# Substitutions in a minibinder against a bacterial DUF1795 domain-containing protein

The target is a bacterial DUF1795 domain-containing protein.

Target sequence: MSDFYFNDGRAVLPEGWEDKTVVALSFPAGAEQASASFTITRDVLRNKEVNLATYVDTHLQTAKSFPKFKLLRHGDVVLDDKPAEQVEFTWRTPDKVTVHQLQTILINKGVALIFTATTQEGKFEDHKKDLLLLLNSIRLRQDI

Starting minibinder sequence: GEMSYEEKKEVLRDLMASVRASGGRTFTMTAEQSRNLDRLIRSYGLPRASRSLLLAQAVTFALELIRSSDEEFQKQVERFVDMLDERFGRRRRR

A model of the two together, with the target as the first chain:
Amino acid sequence: MSDFYFNDGRAVLPEGWEDKTVVALSFPAGAEQASASFTITRDVLRNKEVNLATYVDTHLQTAKSFPKFKLLRHGDVVLDDKPAEQVEFTWRTPDKVTVHQLQTILINKGVALIFTATTQEGKFEDHKKDLLLLLNSIRLRQDI
Amino acid sequence: GEMSYEEKKEVLRDLMASVRASGGRTFTMTAEQSRNLDRLIRSYGLPRASRSLLLAQAVTFALELIRSSDEEFQKQVERFVDMLDERFGRRRRR
């Protein structure tokens, strides 16, 4: 049995059910094209021995294969009092737009959580304050 | 198993369409979508840790396409698959 949270409440998941929620937020609301986005994706780890550093290294090696990938920063951070790693990079999307991404990654109770802030290249500073406020407002349930 | 181009396209199209239908809010992948994403990762010989990266990039790209026409959306899904094949195609490991 585990708790499942959704926009308007929570439920109890029966045994064997898995939460496959994806969070996708964009700015501005209702616009034809987003100028910034923030996503949360989950990876339920079958191997509990995978540590954060190994997970991030593999994640980053795959990311390095994306078109025109350029690493800007890789470092350790704290999110909600938990150790996390942060990677910041640019790459070129299939529609030939260069995007700037800041990914914050942590492992919580056997689930890798990836928080991805994205803007077009050159626009990150315009949205950085709001994206960091959003990121740093994250509170993981077990810390309540 | 190997996945055909059309199968890869359908996996990504279906997932990205869920993002568009959600309007940029939370959504829940179906079990079939999750299994198909796993198949896609395996078809490229990618490690499990790449799953969430690929998902994050597909979702992010779909958010840019929320208001696109169906024709433009389909074209961009094809471009995304083409990118994956170029960068991660298994025959290129050698």
């Amino acid at each position: 049995m585990s708790d499942f949270y959704f926009n308007d409440g929570r439920a109890v998941l029966p045994e064997g059910w898995e939460d496959k929620t994806v969070v996708a937020l964009s700015f501005p609301a209702g616009a034809e094209q987003a100028s910034a986005s923030f996503t949360i994706t989950r990876d339920v780890l079958r191997n509990k021995e995978v540590n954060l550093a190994t997970y991030v290294d593999t994640h980053l090696q795959t990311a390095k294969s994306f078109p025109k990938f350029k690493l800007l920063r890789h470092g350790d951070v704290v999110l909600d009092d938990k150790p996390a790693e942060q990677v910041e990079f640019t790459w070129r999307t299939p529609d030939k737009v260069t995007v700037h991404q800041l990914q914050t990654i942590l492992i919580n109770k056997g689930v890798a959580l990836i928080f991805t802030a994205t803007t077009q290249e050159g626009k990150f500073e315009d949205h950085k304050k709001d994206l960091l406020l959003l990121l740093n407002s994250i509170r993981l349930r077990q810390d309540i | 198993g190997e996945m055909s181009y059309e199968e890869k396209k359908e996996v990504l199209r279906d997932l990205m369409a869920s993002v568009r239908a959600s309007g940029g809010r939370t959504f829940t992948m179906t079990a079939e979508q999750s299994r198909n994403l796993d198949r896609l990762i395996r078809s490229y010989g990618l490690p499990r840790a790449s799953r969430s990266l690929l998902l994050a990039q597909a979702v992010t790209f779909a958010l840019e396409l929320i208001r696109s026409s169906d024709e433009e959306f389909q074209k961009q899904v094809e471009r995304f698959v083409d990118m994956l094949d170029e960068r991660f195609g298994r025959r290129r490991r050698r």

Every structure and binding outcome described here is computed rather than measured.

## Ser34 to Asp and Arg87 to His

Predicted binding is improved by these two binder substitutions. In helix 2, Ser34 rests against the target's Lys20, and Asp adds a salt bridge to it. In helix 4, His87 keeps arginine's hydrogen bond to the backbone of target Ser65 and its contact with Pro67. The new charge pair is the likelier cause, though neither substitution is tested alone. This variant becomes the baseline, the design on which further substitutions are made.

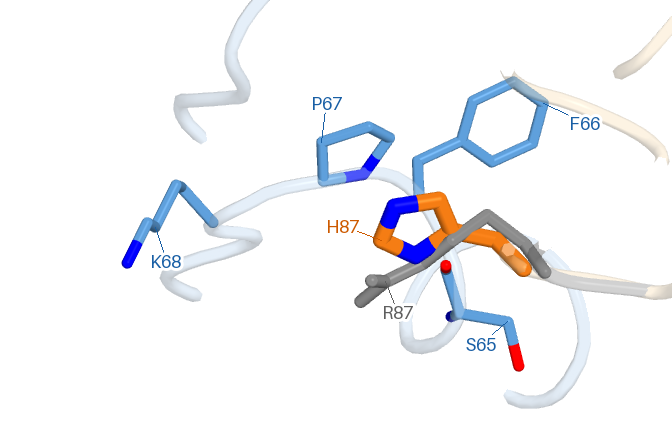
Arg87 to His near target Ser65, Phe66 and Pro67, with the old side chain gray, the new one orange and target residues blue. Throughout, dashed lines are the polar contacts of just the one model drawn; the description keeps to bonds found in a majority of the models.

## Asp34 to Glu and Phe80 to Ile

This pair sharply reduces predicted binding and is discarded. Glu34 preserves the salt bridge to target Lys20, but Ile80 in helix 4 only grazes target Pro94, against which phenylalanine sat. Aromatic rings pack well on proline, so losing the ring may matter. Binder Ser50 also loses its hydrogen bond to target Thr62.

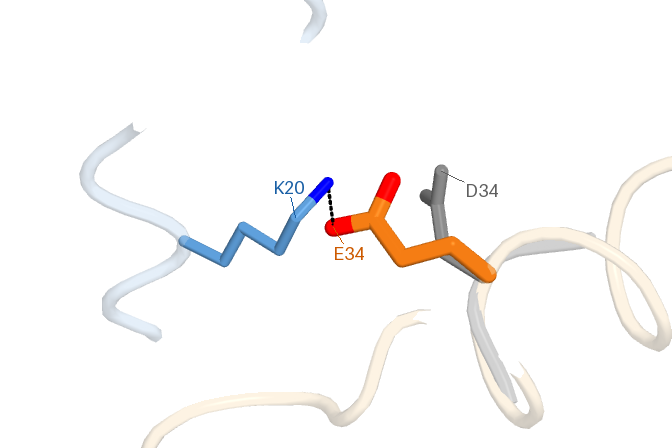
Asp34 to Glu beside target Lys20.

## Met29 to Pro and Met83 to Leu

Predicted binding is reduced, so both methionines stay. The binder's loop residue Met29 makes a backbone hydrogen bond with target Lys20. Proline, which has no amide hydrogen, loses that bond and only packs against Lys20 and Val22. In helix 4, Leu83 retains target Phe66, Pro67 and Pro94 but misses Trp91. Either loss could contribute.

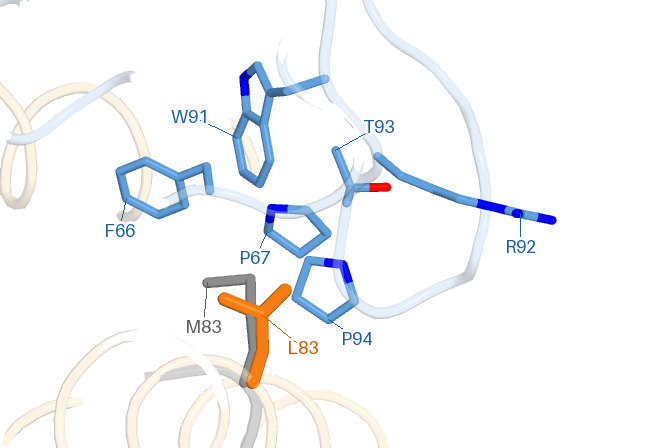
Met83 to Leu among target Phe66, Pro67, Trp91 and Pro94.

## Arg25 to Met and Glu64 to Tyr

This variant leaves predicted binding essentially unchanged, and the baseline stands. Both original residues hardly reach the target. Met25, in a binder loop, gains a backbone hydrogen bond with target Ala24, while Tyr64 in helix 3 meets target Ala34. New contacts evidently need not bring a net gain.

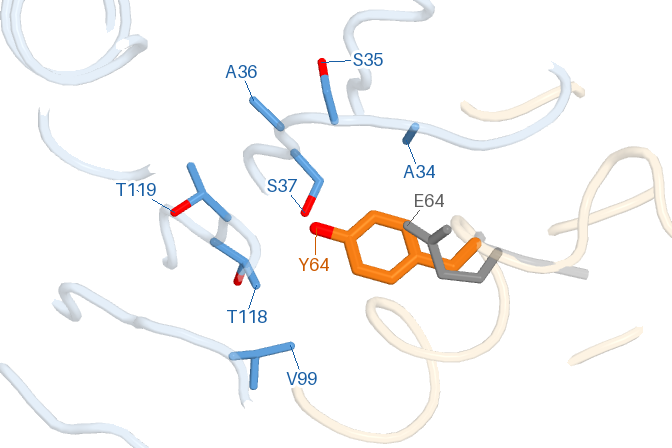
Glu64 to Tyr near target Ala34, Val99 and Thr118.

## Gln57 to Trp

Predicted binding is greatly reduced, and Gln57 stays. From helix 3, this glutamine lies against the target's Phe66 and Trp91 and hydrogen bonds to Gln101. Tryptophan may be too bulky here, but the variant has no reliably modelled binding arrangement to confirm that.

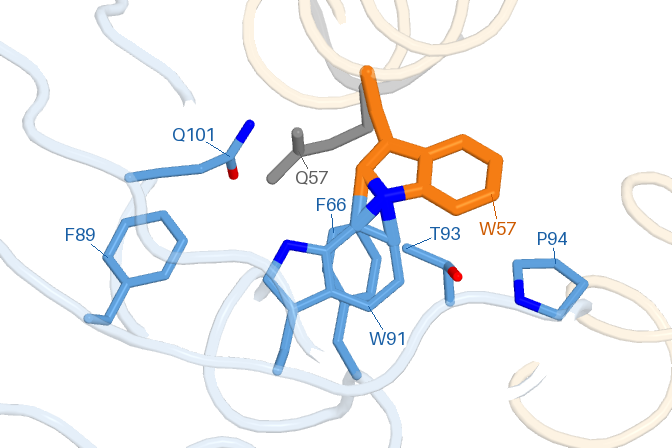
Gln57 to Trp near target Phe66, Trp91 and Gln101.

## Gln57 to Phe

Phenylalanine also reduces predicted binding steeply and is dropped. It contacts target Phe66, Phe89, Trp91 and Gln101, but cannot supply glutamine's hydrogen bond, and the bond from binder Ser50 to target Thr62 disappears too. Both results suggest that this site, although lined with aromatic rings, prefers a slim polar side chain.

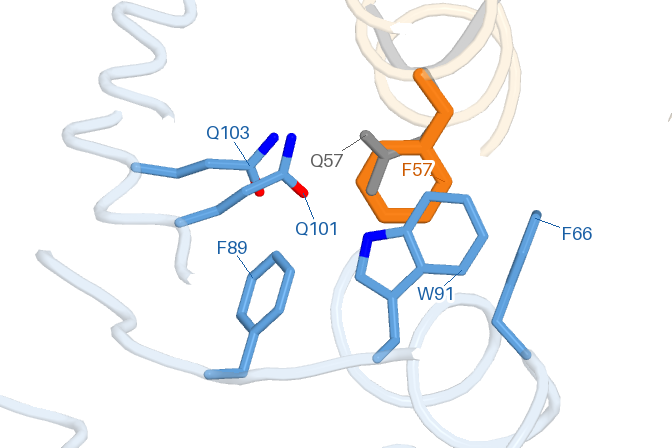
Gln57 to Phe among target Phe66, Phe89, Trp91 and Gln101.

## Thr30 to Ile and Met83 to Arg

The result is a large reduction in predicted binding, and neither substitution is kept. The binder's loop residue Thr30 scarcely meets target Lys20, whereas Met83 sits among target Phe66, Pro67, Trp91 and Pro94. A charge in that hydrophobic patch is plausibly costly, but the modelled complex is too uncertain to show what either new residue does.

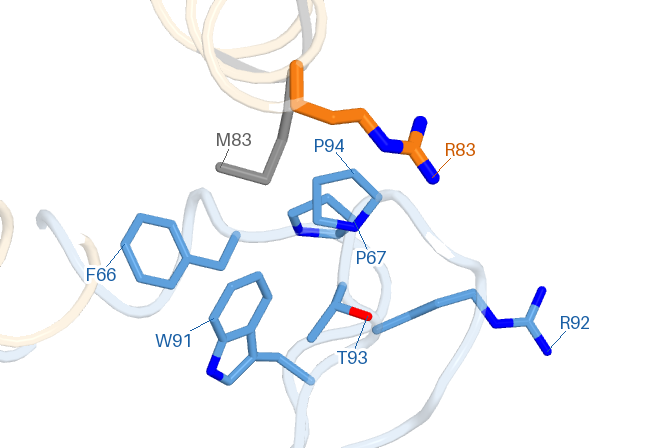
Met83 to Arg near target Phe66, Pro67, Trp91 and Pro94.

## Gly24 to Ser and Phe88 to Tyr

Predicted binding is much reduced, leaving the baseline in place. In a binder loop, Ser24 adds hydrogen bonds to target Ala24 and Ser26, where glycine made little contact. In helix 4, Tyr88 keeps phenylalanine's packing on target Thr62, Ser65 and Phe66 and adds a bond to the Thr62 backbone. These gains do not explain the result, though binder Phe61 does lose contact with target Thr93.

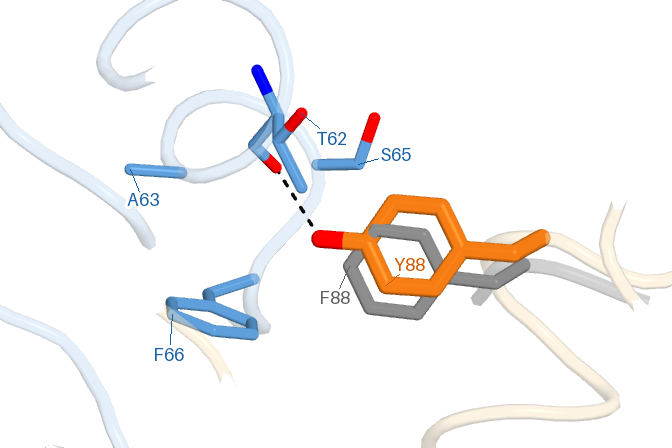
Phe88 to Tyr beside target Thr62, Ser65 and Phe66.

## Arg48 to Gln and Phe80 to Met

Together these reduce predicted binding and are set aside. In helix 3, Gln48 trades arginine's salt bridge with target Asp43 for a hydrogen bond, although it removes a like charge beside target Arg46 and binder Arg51 now pairs with Asp43. Met80, like isoleucine earlier, largely loses target Pro94, again hinting that the ring matters.

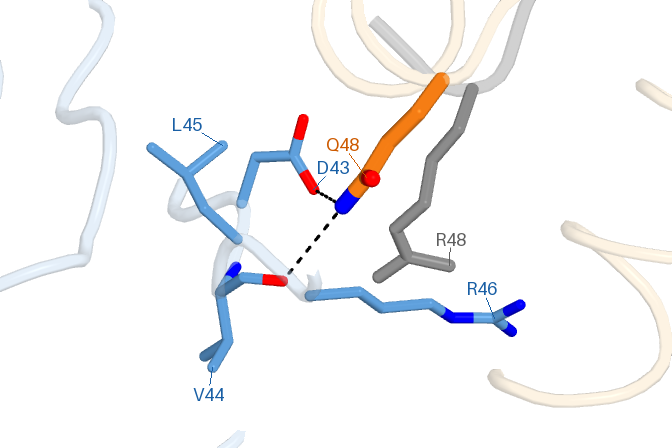
Arg48 to Gln near target Asp43, Val44 and Arg46.

## Pro47 to Leu and Ser50 to Ala

Here predicted binding is reduced, and the baseline is retained. Leu47, just before helix 3, touches target Thr58 as proline did. Ala50 still meets target Thr62 but has no hydroxyl to bond with it. That loss is a reasonable suspect, as is the removal of proline's rigidity.

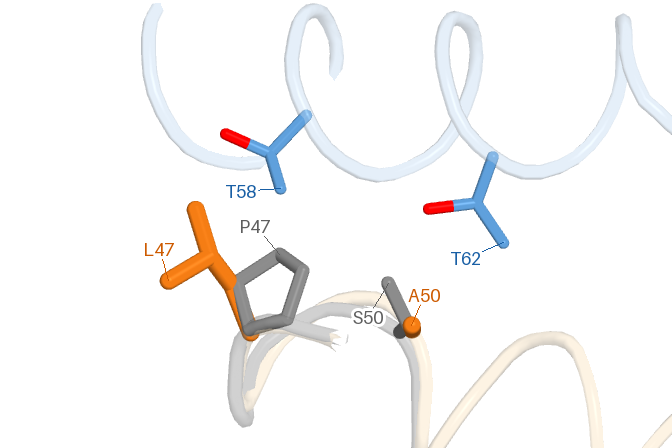
Pro47 to Leu and Ser50 to Ala beside target Thr58 and Thr62.

## Leu46 to Ala

This single substitution reduces predicted binding, so leucine remains. From a binder loop, Leu46 reaches target Thr62, while alanine makes no lasting target contact. Binder His87 and Phe88 also lose their contacts with target Ser65, suggesting that leucine's bulk supports neighboring parts of the interface.

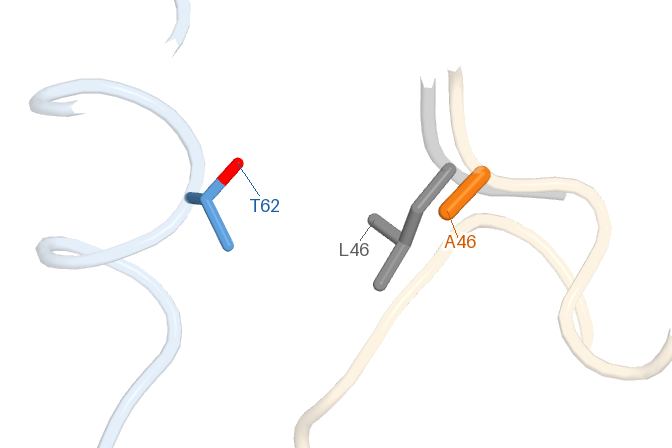
Leu46 to Ala near target Thr62.

## Ala49 to Gln and Glu64 to Met

With these helix 3 substitutions, predicted binding is improved, and both enter the baseline. Gln49 keeps alanine's contacts with target Tyr55 and Thr58. Met64 replaces a mostly idle charge with a flexible nonpolar chain that settles against target Thr93, Val97 and Val99, a patch that tyrosine did not engage. That fit may explain the gain, but Gln49 could share the credit, and binder Ser52 also gains hydrogen bonds to target Tyr55 and His59.

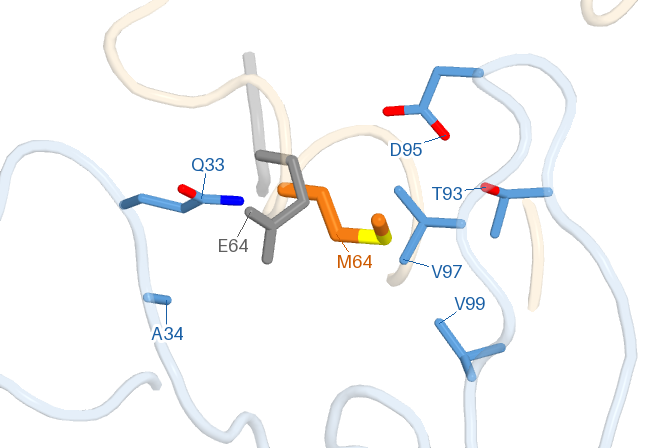
Glu64 to Met beside target Thr93, Val97 and Val99.

## Ala56 to Ile

Predicted binding is improved, and Ile56 joins the baseline. From helix 3, alanine barely reaches the target's sheet, whereas isoleucine packs against Thr41, Ile114 and Thr116, probably filling spare space. Nearby, binder Ser52 exchanges its bond with target His59 for one with Asp43, and binder Thr60 gains one with target Gln101.

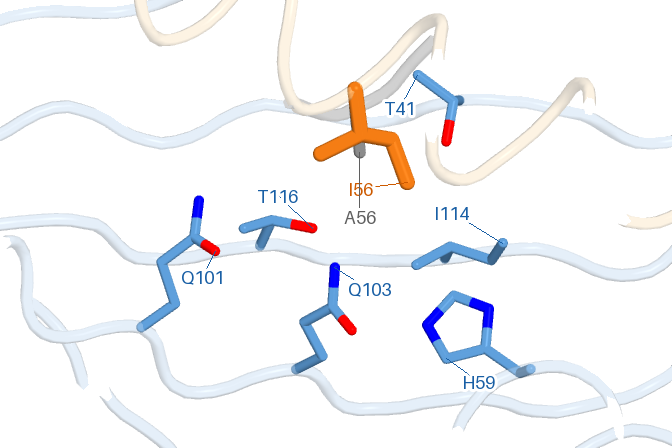
Ala56 to Ile against target Thr41, Ile114 and Thr116.

## Thr26 to Ser and Leu54 to Ile

Predicted binding is about unchanged, and the pair is not adopted. Lacking threonine's methyl group, the loop residue Ser26 loosens contact with target Val23, while binder Thr28 gains a hydrogen bond to target Thr21, perhaps compensating. In helix 3, Ile54 touches target Phe66 just as leucine does.

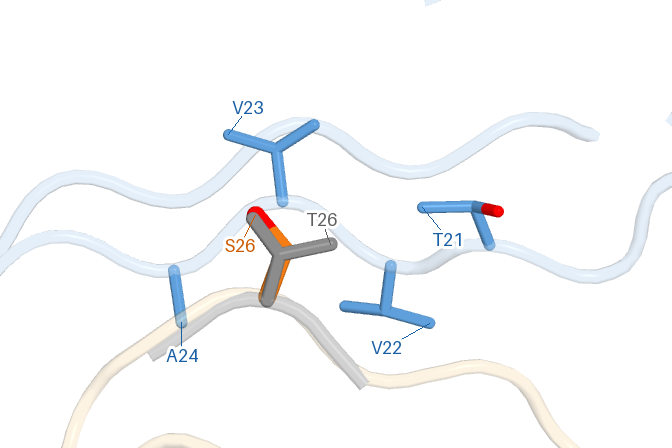
Thr26 to Ser near target Thr21, Val22 and Val23.

## Phe27 to Arg and Phe88 to Gln

Replacing both rings reduces predicted binding, so they stay. In the binder's loop, Arg27 keeps the backbone hydrogen bond with target Val22 but loses phenylalanine's packing there. Gln88 offers a hydrogen bond to target Ser65 in place of packing across Thr62, Ser65 and Phe66. Lost hydrophobic contact at either site may be responsible.

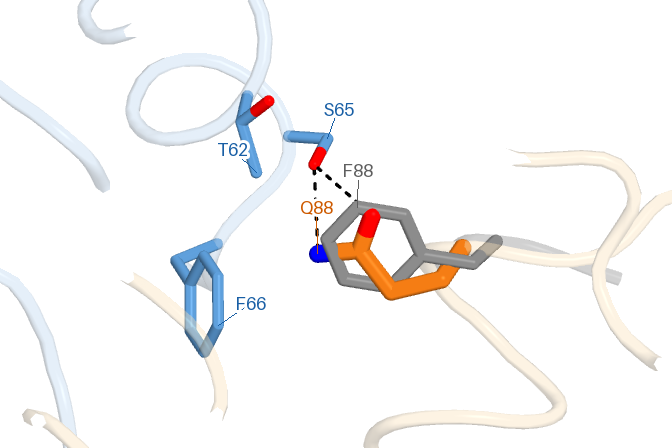
Phe88 to Gln near target Thr62, Ser65 and Phe66.

## Leu53 to Tyr and Leu54 to Tyr

Predicted binding is strongly reduced, and both helix 3 leucines are kept. Tyr53 contacts the same target residues as leucine, His59, Thr62, Ala63 and Phe66, while Tyr54 adds Thr62 to its Phe66 contact. However, binder Ser50, Ser52 and Thr60 lose their hydrogen bonds to target Thr62, Asp43 and Gln101, respectively. The larger rings may push the helix out of position.

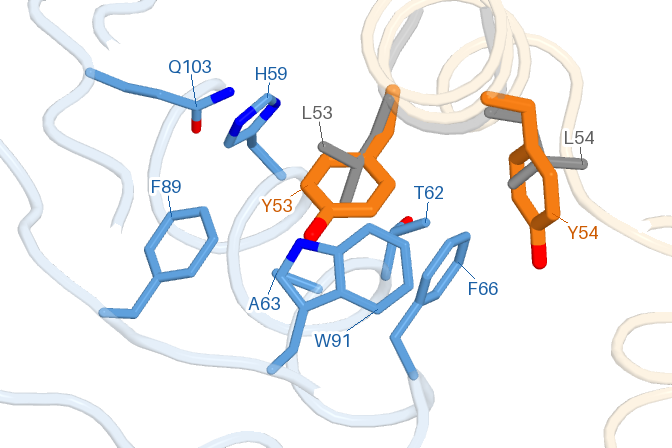
Leu53 to Tyr and Leu54 to Tyr near target His59, Thr62, Ala63 and Phe66.

## The resulting design

The best design carries Ser34 to Asp, Ala49 to Gln, Ala56 to Ile, Glu64 to Met and Arg87 to His. Its predicted binding is greatly improved over the start, and its interface is modelled with confidence.

Final sequence: GEMSYEEKKEVLRDLMASVRASGGRTFTMTAEQDRNLDRLIRSYGLPRQSRSLLLIQAVTFALMLIRSSDEEFQKQVERFVDMLDEHFGRRRRR

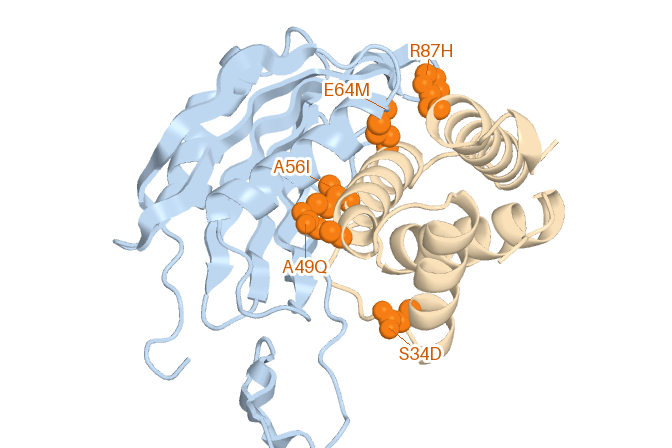
The final complex, with the target pale blue, the binder pale orange and side chains that differ from the start as orange spheres.

## What this target wants from a binder

The predictions favor a closely fitted binder helix 3, with isoleucine at 56 against the target's sheet and slim, polar glutamine at 57 bonding to target Gln101. Leucine at binder position 46 helps cover target Thr62.

Evidence from paired substitutions is less certain. It favors binder leucines at 53 and 54 beside target Phe66, methionine at 64 against target Val97 and Val99, and nonpolar Phe80, Met83 and Phe88 around the target's prolines and Phe66. It also supports Asp34 opposite target Lys20, Arg48 opposite target Asp43, Ser50 bonding to target Thr62, and backbone pairing by binder Phe27 and Met29.

The predictions argue against aromatic rings at binder position 57 and alanine at 46 and, more tentatively, against tyrosines at 53 and 54, proline at 29 and charge at 83. They favor filling spare space with nonpolar side chains while preserving existing hydrogen bonds.